Interface mutations in a minibinder against a DUF4365 protein

The target is a DUF4365 domain-containing protein. Its site spans helices and loops, with aromatic and aliphatic side chains among a few charged ones.

Target sequence: MNGTNNYQDRNSVANLAEFLFEEYCNEKGYFFRRLGFDEKKDPIPNFFAINPMVRNLPDYYIYREAGGHNLSFLVMVKGTANLKQSEYRLIPHFVEWYDSKGCSLIYAFCFKGEKKPLLIYPEKLIQLYTESQDKTWHDGIIYRTLNLNGNHTR

Starting binder, 70 residues in three helices: SLKEELLDLQRKLKAWLKELLKKAKDPKRRKRIKKQIKIVEKMIKEVKSMEKVPIFEYIFEQMAVIRNVQ

The predicted pose of the binder on its target:
């Protein structure tokens, strides 16, 4: 069910991943807020859309109370184990930026048929990428398929 | 600074809302836009008074402002 050149199919995978992430948050009782606009439903003015702080926002903000403390995260949601080289190169910049703001960044891999996302911190994600090998899409885009099997969360 | 960048974005949002208000004819829509202008003005005052600004929370609130006038 992969390898399609249909961009609509890729968007459907991303939309499903976000749905699965929200269902997970609902099951856990986490507060969450989606940060992006739905382009078809909520068009945004150009001055706002092009602002660097808007363009670099994670997909979600979440928080929970644990042991008398609030734990909050900014979440990047992924629907596949594929990470583009261009995405990989940006991870340290995201980490530096959000760490300077006191916010933790986490990646949530949400796959069809799995109720629980695989939560991976940026440092581990970088390690997984470096352990993987380059692959090339038909259109020349370079990516790696991360090995998400192992002692990570399910 | 990020605080000044956020204030600049908030000022642009306020200006955009004022332009929407000039064009809006429906009284209920005009009331909604005026309410959102006041919300943005409050955000500007809050951000000016902060040393450490929760950038993400303000960007999210600004997205809600945009949705509420669409």
């Amino acid at each position: 069910m992969n390898g399609t050149n249909n961009y609509q199919d890729r968007n459907s995978v991303a939309n499903l991943a976000e749905f699965l992430f929200e269902e997970y948050c609902n099951e856990k009782g986490y507060f969450f807020r989606r940060l992006g606009f739905d382009e078809k439903k909520d068009p945004i003015p150009n001055f706002f859309a092009i602002n660097p702080m808007v363009r670099n926002l994670p997909d979600y903000y979440i928080y929970r109370e644990a042991g008398g403390h609030n734990l909050s995260f900014l979440v990047m949601v992924k629907g596949t184990a594929n990470l583009k080289q261009s995405e990989y190169r940006l991870i340290p910049h995201f980490v530096e930026w959000y760490d300077s703001k006191g916010c933790s960044l986490i990646y949530a891999f949400c796959f069809k048929g799995e109720k629980k996302p695989l939560l991976i911190y940026p440092e581990k994600l970088i390690q997984l990428y470096t352990e993987s090998q380059d692959k090339t899409w038909h259109d020349g885009i370079i990516y790696r398929t991360l090995n998400l099997n192992g002692n990570h969360t399910r | 600074s990020l605080k000044e960048e956020l204030l600049d974005l908030q000022r642009k949002l306020k200006a955009w809302l004022k332009e929407l208000l000039k064009k809006a004819k429906d009284p209920k829509r005009r009331k909604r836009i005026k309410k959102q202008i006041k919300i943005v003005e409050k955000m500007i005052k809050e951000v000016k008074s902060m040393e450490k600004v929760p950038i993400f929370e303000y960007i999210f609130e600004q997205m809600a402002v945009i949705r509420n006038v669409q």

Every structure and binding effect here is computed, not measured. Mutations are always in the binder and are made on the working design, the best one so far.

After L9W and K12L in helix 1, the binder is predicted to bind far more loosely. Its L9 sits against target F47, F48 and N51, and its K12 against F47. The variant cannot be placed reliably. Tryptophan may be too bulky, but this design does not separate the two mutations.

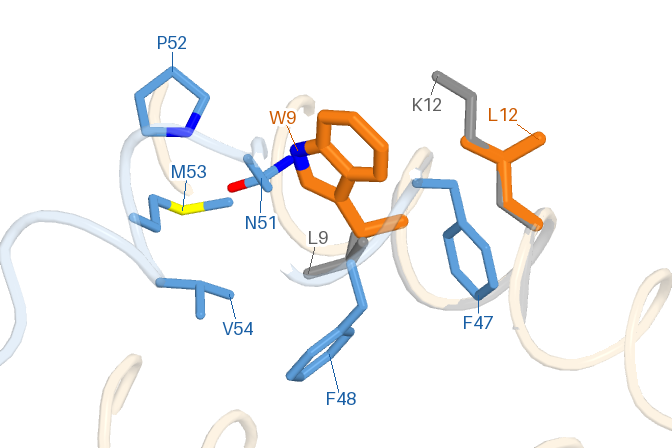
L9W and K12L overlaid on the earlier pose, with old side chains gray, new ones orange, and target residues including F47, F48 and N51 blue. These views use one predicted model apiece and draw its polar contacts as dashes; the text goes by what most predictions agree on, which may be fewer bonds.

L9Y alone brings a large predicted loss in complex formation, again without a dependable pose. The space that leucine fills beside target F47, F48 and N51 probably cannot take a large aromatic ring.

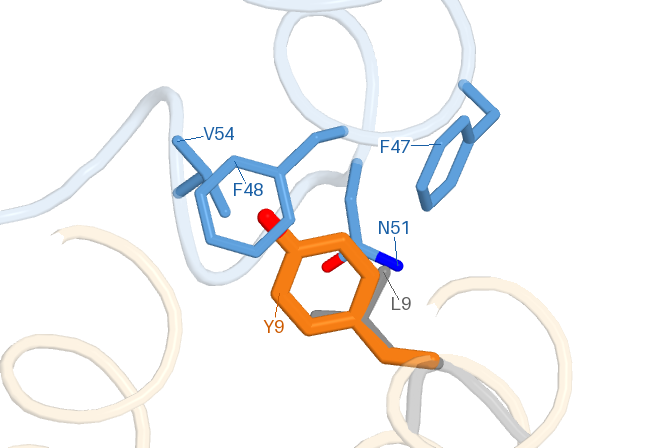
L9Y overlaid on the earlier pose, near target F47, F48 and N51.

Relative to the working design, E5Y in helix 1 is predicted to make a poorer binder. The glutamate rests on target M53. Tyrosine could in principle suit a methionine neighbor, but its placement is uncertain and the loss goes unexplained.

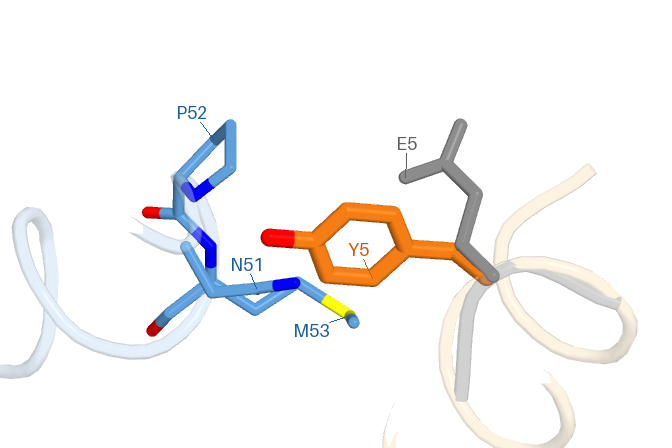
E5Y overlaid on the earlier pose, near target N51, P52 and M53.

The K12I and I59L variant is expected to bind about as well as the working design. Isoleucine keeps the contact with target F47. In helix 3, leucine keeps target M53 and L57 but loses V54, while new contacts form elsewhere. Both aliphatic replacements seem tolerated, and neither is kept.

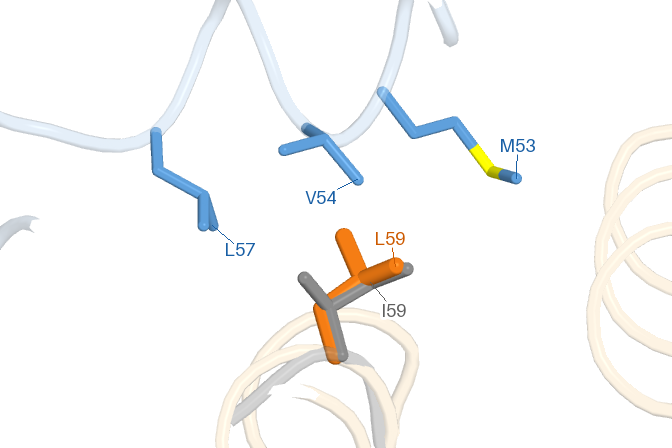
I59L near target M53, V54 and L57, with the old binder overlaid on the new pose.

With F56Y and I66R in helix 3, predicted affinity is lower. Binder F56 touches target L57, Y61 and L74, and binder I66 touches target F37, P45 and F48. Both mutations add polarity at largely hydrophobic contacts, so either could be responsible, and no reliable pose settles it.

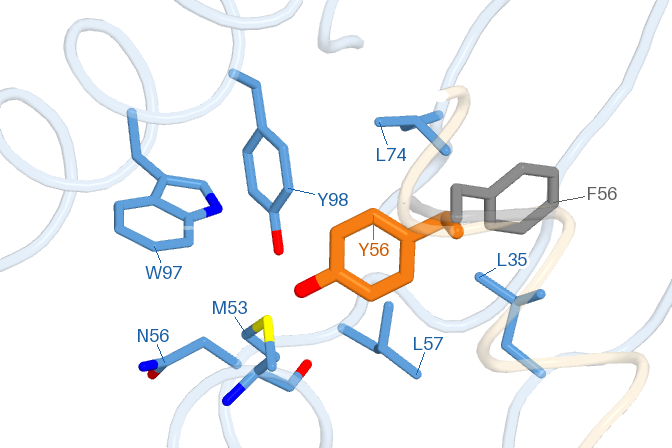
F56Y overlaid on the earlier pose, near target L57, L74 and W97.

After L2Y and I59D, the binder is expected to bind much more weakly. In helix 1, its L2 lies against target W97 and K101, while in helix 3 its I59 covers target M53, V54 and L57. The new pose is uncertain. Burying aspartate's charge is a plausible cost, though the tyrosine may contribute.

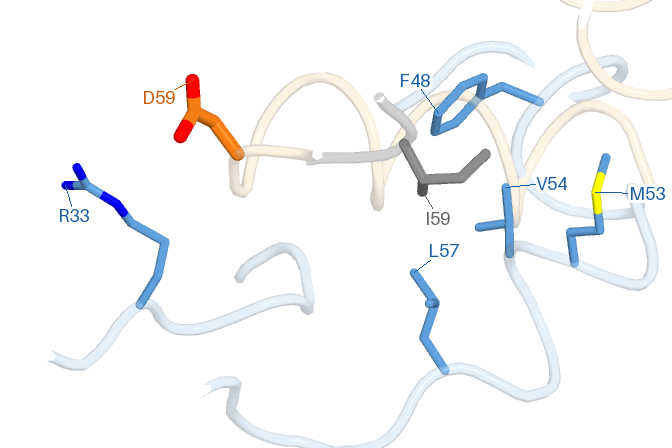
I59D overlaid on the earlier pose, near target M53, V54 and L57.

F56V and R67K in helix 3 bring a predicted gain in complex formation. Position 56 trades target L57, Y61 and L74 for F94 and W97, suggesting that the smaller valine lets the helix settle differently. Lysine keeps arginine's contact with target F37 but loses its salt bridge to D42. The gain belongs to the pair, and both enter the working design.

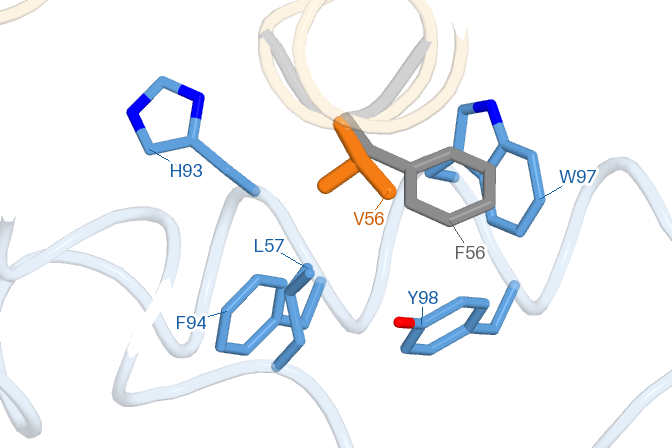
F56V near target F94 and W97, with the old binder overlaid on the new pose.

Compared with this working design, E57D in helix 3 gives an equivalent binder in the model. Both acids hydrogen-bond to target W97 and form a salt bridge with K101, which may explain why shortening the side chain matters little. Glutamate stays.

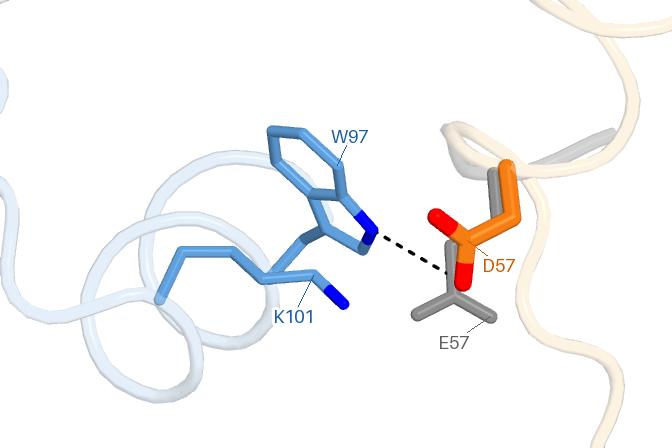
E57D beside target W97 and K101.

The F60Y variant is predicted to bind more avidly than the working design. This helix 3 ring still lies on target L57 and W97, and now also packs against and hydrogen-bonds to target Y98. The hydroxyl appears to find a partner while preserving the ring's fit. F60Y is carried forward.

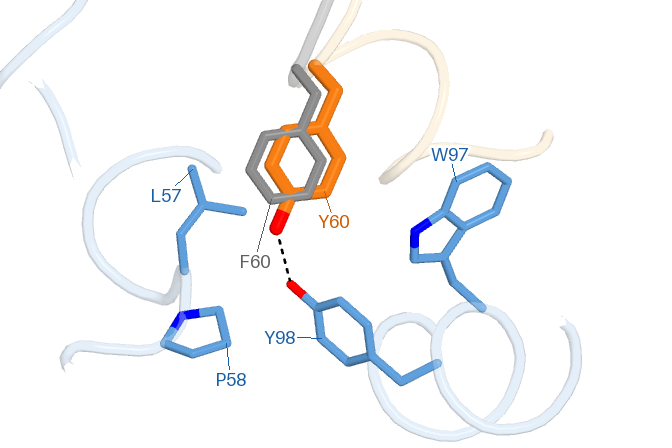
F60Y among target L57, P58, W97 and Y98.

For L9E, computed affinity is far lower. Glutamate keeps leucine's contacts with target F47, F48 and N51, and adds a hydrogen bond to N51. That bond probably cannot repay the cost of stripping water from a charge beside aromatic rings.

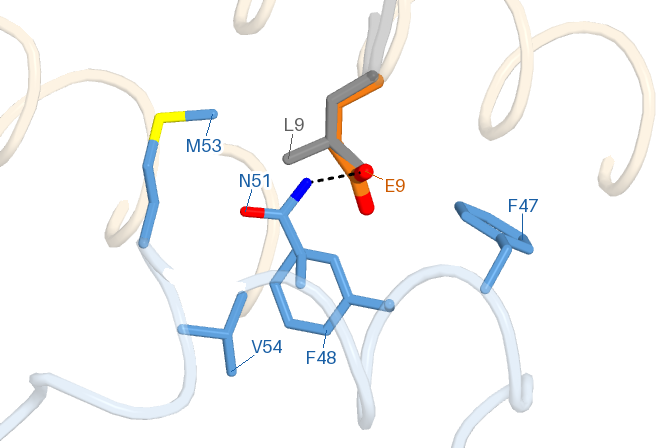
L9E beside target F47, F48 and N51.

After K42E and V56S, the binder is predicted to bind more loosely. Position 42, in helix 2, has no lasting target contact in either form. Serine gives up valine's packing on target F94 and W97 and hydrogen-bonds to Y98, while binder Y60 loses its own bond to Y98. This points toward V56S without isolating it.

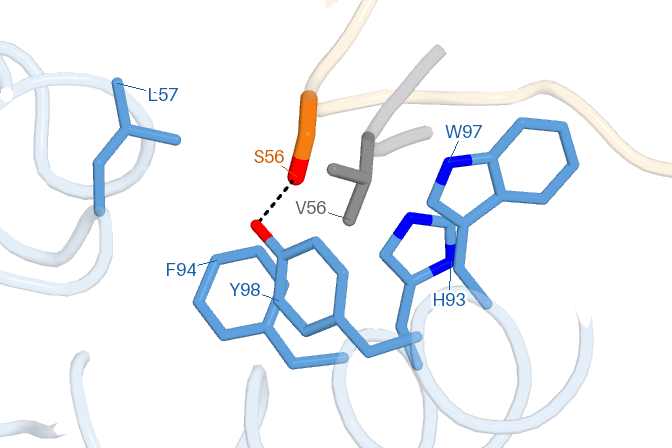
V56S among target F94, W97 and Y98.

The modelled consequence of L9T is a large loss of binding. Threonine only grazes target F47, N51 and M53, and leucine's contact with F48 is gone. A short polar side chain seems to underfill this space.

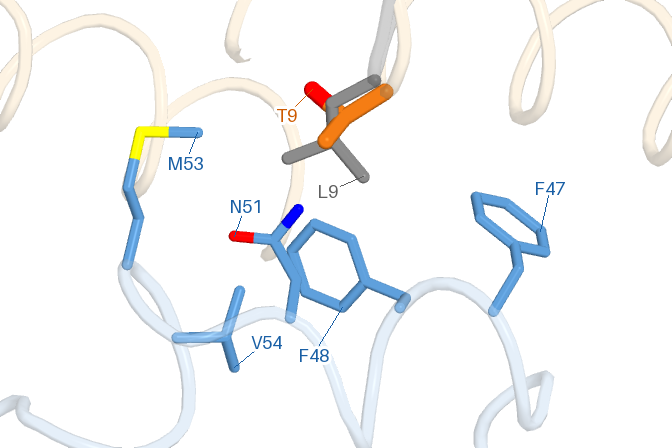
L9T near target F47, F48, N51 and M53.

Relative to the working design, E57K is predicted to make a better binder. In this comparison both side chains simply lie against target W97, so the contacts do not explain the gain. Lysine's long chain and positive charge can suit an aromatic face, but that is conjecture. E57K is kept.

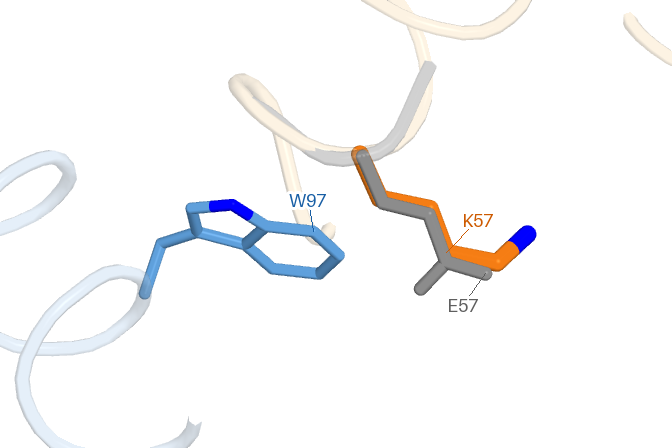
E57K beside target W97.

The K52H variant is expected to bind less avidly than the working design. From a binder loop, K52 forms a salt bridge with target E96. Histidine, shorter and mostly neutral, finds no steady partner, so the lost charge pair is the probable cause.

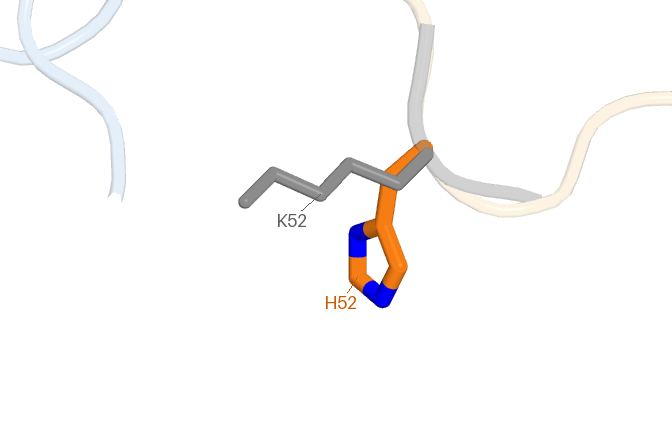
K52H with the old binder overlaid on the new pose and no target residue near enough to draw.

With M63Q in helix 3, expected affinity is lower. Methionine reaches target F37, F48 and L57, whereas glutamine keeps only the phenylalanines. Binder L6 and L9 also lose target M53. A polar amide seems a poor substitute for a flexible hydrophobic chain here.

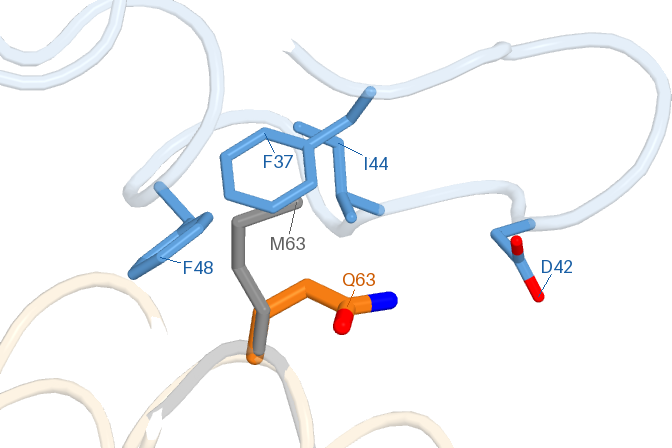
M63Q near target F37 and F48, with the old binder overlaid on the new pose.

After E61D and K67R in helix 3, the binder is predicted to bind as before. Neither acid at position 61 engages the target steadily. Lysine at 67 rests on target F37, while arginine only brushes F37 and D42. Either basic residue seems acceptable, and the working design is unchanged.

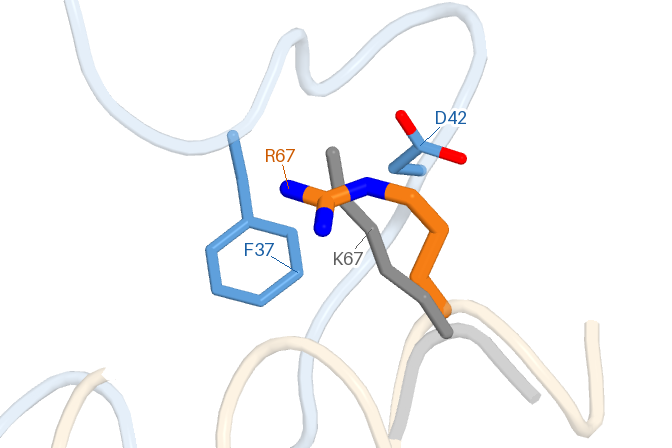
K67R near target F37 and D42.

Q70V makes no appreciable difference to predicted complex formation. The binder's terminal glutamine hydrogen-bonds to the backbone of target P43, which valine hardly reaches. A bond at a chain end may be worth little in competition with water. Glutamine stays.

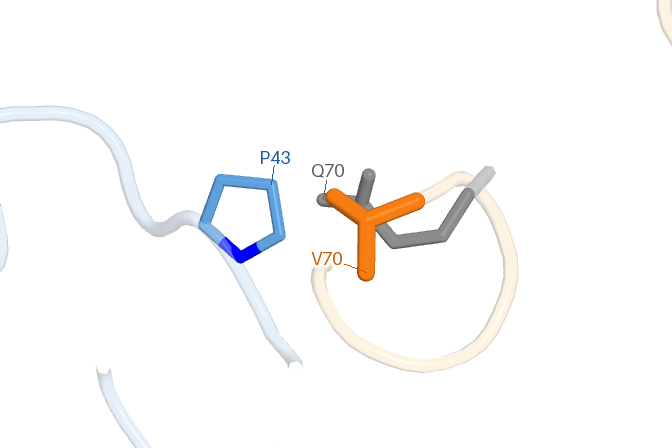
Q70V beside target P43.

Against the working design, I59D alone is predicted to make a far poorer binder. Isoleucine's packing on target M53, V54 and L57 gives way to an uncertain pose. Aspartate is thus damaging without L2Y, probably because it puts a charge on a hydrophobic patch.

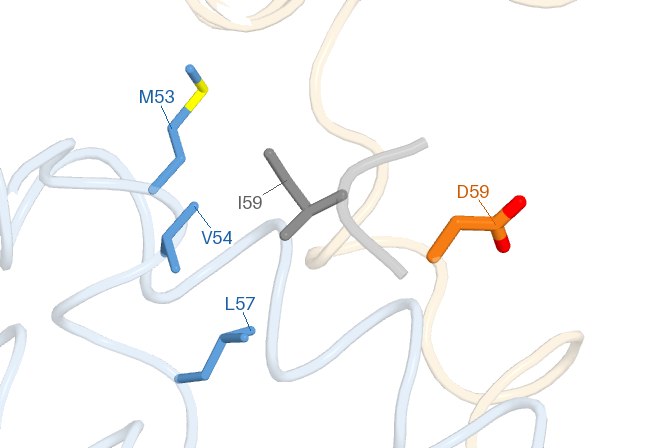
I59D alone, overlaid on the earlier pose near target M53, V54 and L57.

The I55F and M63H variant is expected to bind far less avidly than the working design. Phenylalanine, in helix 3, retains isoleucine's contacts with target M53 and H93. Histidine keeps target F37 and F48 but loses L57, as glutamine does. Binder L9 also loses target M53, and binder I66 loses target F37. Histidine is a suspect, but the added bulk at 55 may share the blame.

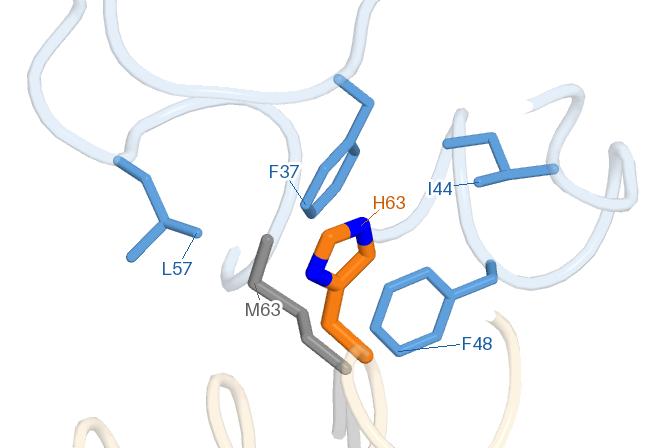
M63H among target F37, I44, F48 and L57.

The best design overall carries F56V, E57K, F60Y and R67K. It is predicted to bind far better than the start, with a confidently modelled interface.

Final sequence: SLKEELLDLQRKLKAWLKELLKKAKDPKRRKRIKKQIKIVEKMIKEVKSMEKVPIVKYIYEQMAVIKNVQ

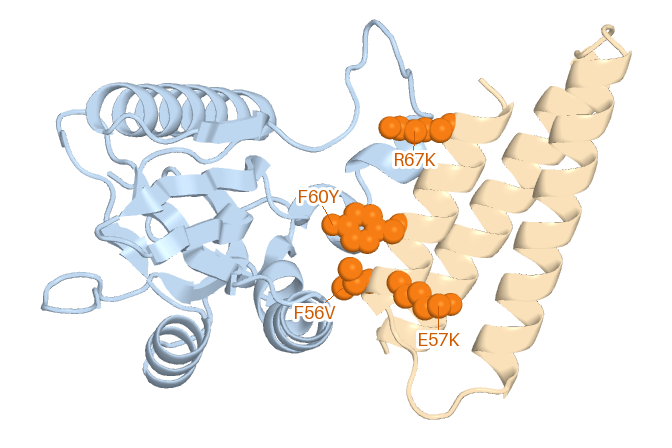
The final complex, with the target pale blue, the binder pale orange, and side chains that differ from the start as orange spheres.

The predictions favor a hydrophobic face built from helices 1 and 3. Binder position 9 wants leucine against target F47, F48, N51 and M53, with binder K12, L13 and W16 also surrounding F47. Position 59 wants isoleucine or leucine on target M53 and L57. Position 63 favors methionine spanning target F37, F48 and L57, with binder I66 packing alongside.

Near target W97, the favored combination is valine at 56, lysine at 57 and a tyrosine at 60 that hydrogen-bonds to target Y98. Lysine at 52 supplies a salt bridge to target E96. Binder positions 12, 61, 67 and 70 appear tolerant of the replacements tried. The predictions argue against large aromatic, charged or small polar residues at 9, an acid at 59, and polar replacements at 63. They favor a new hydrogen bond where it comes with hydrophobic packing intact.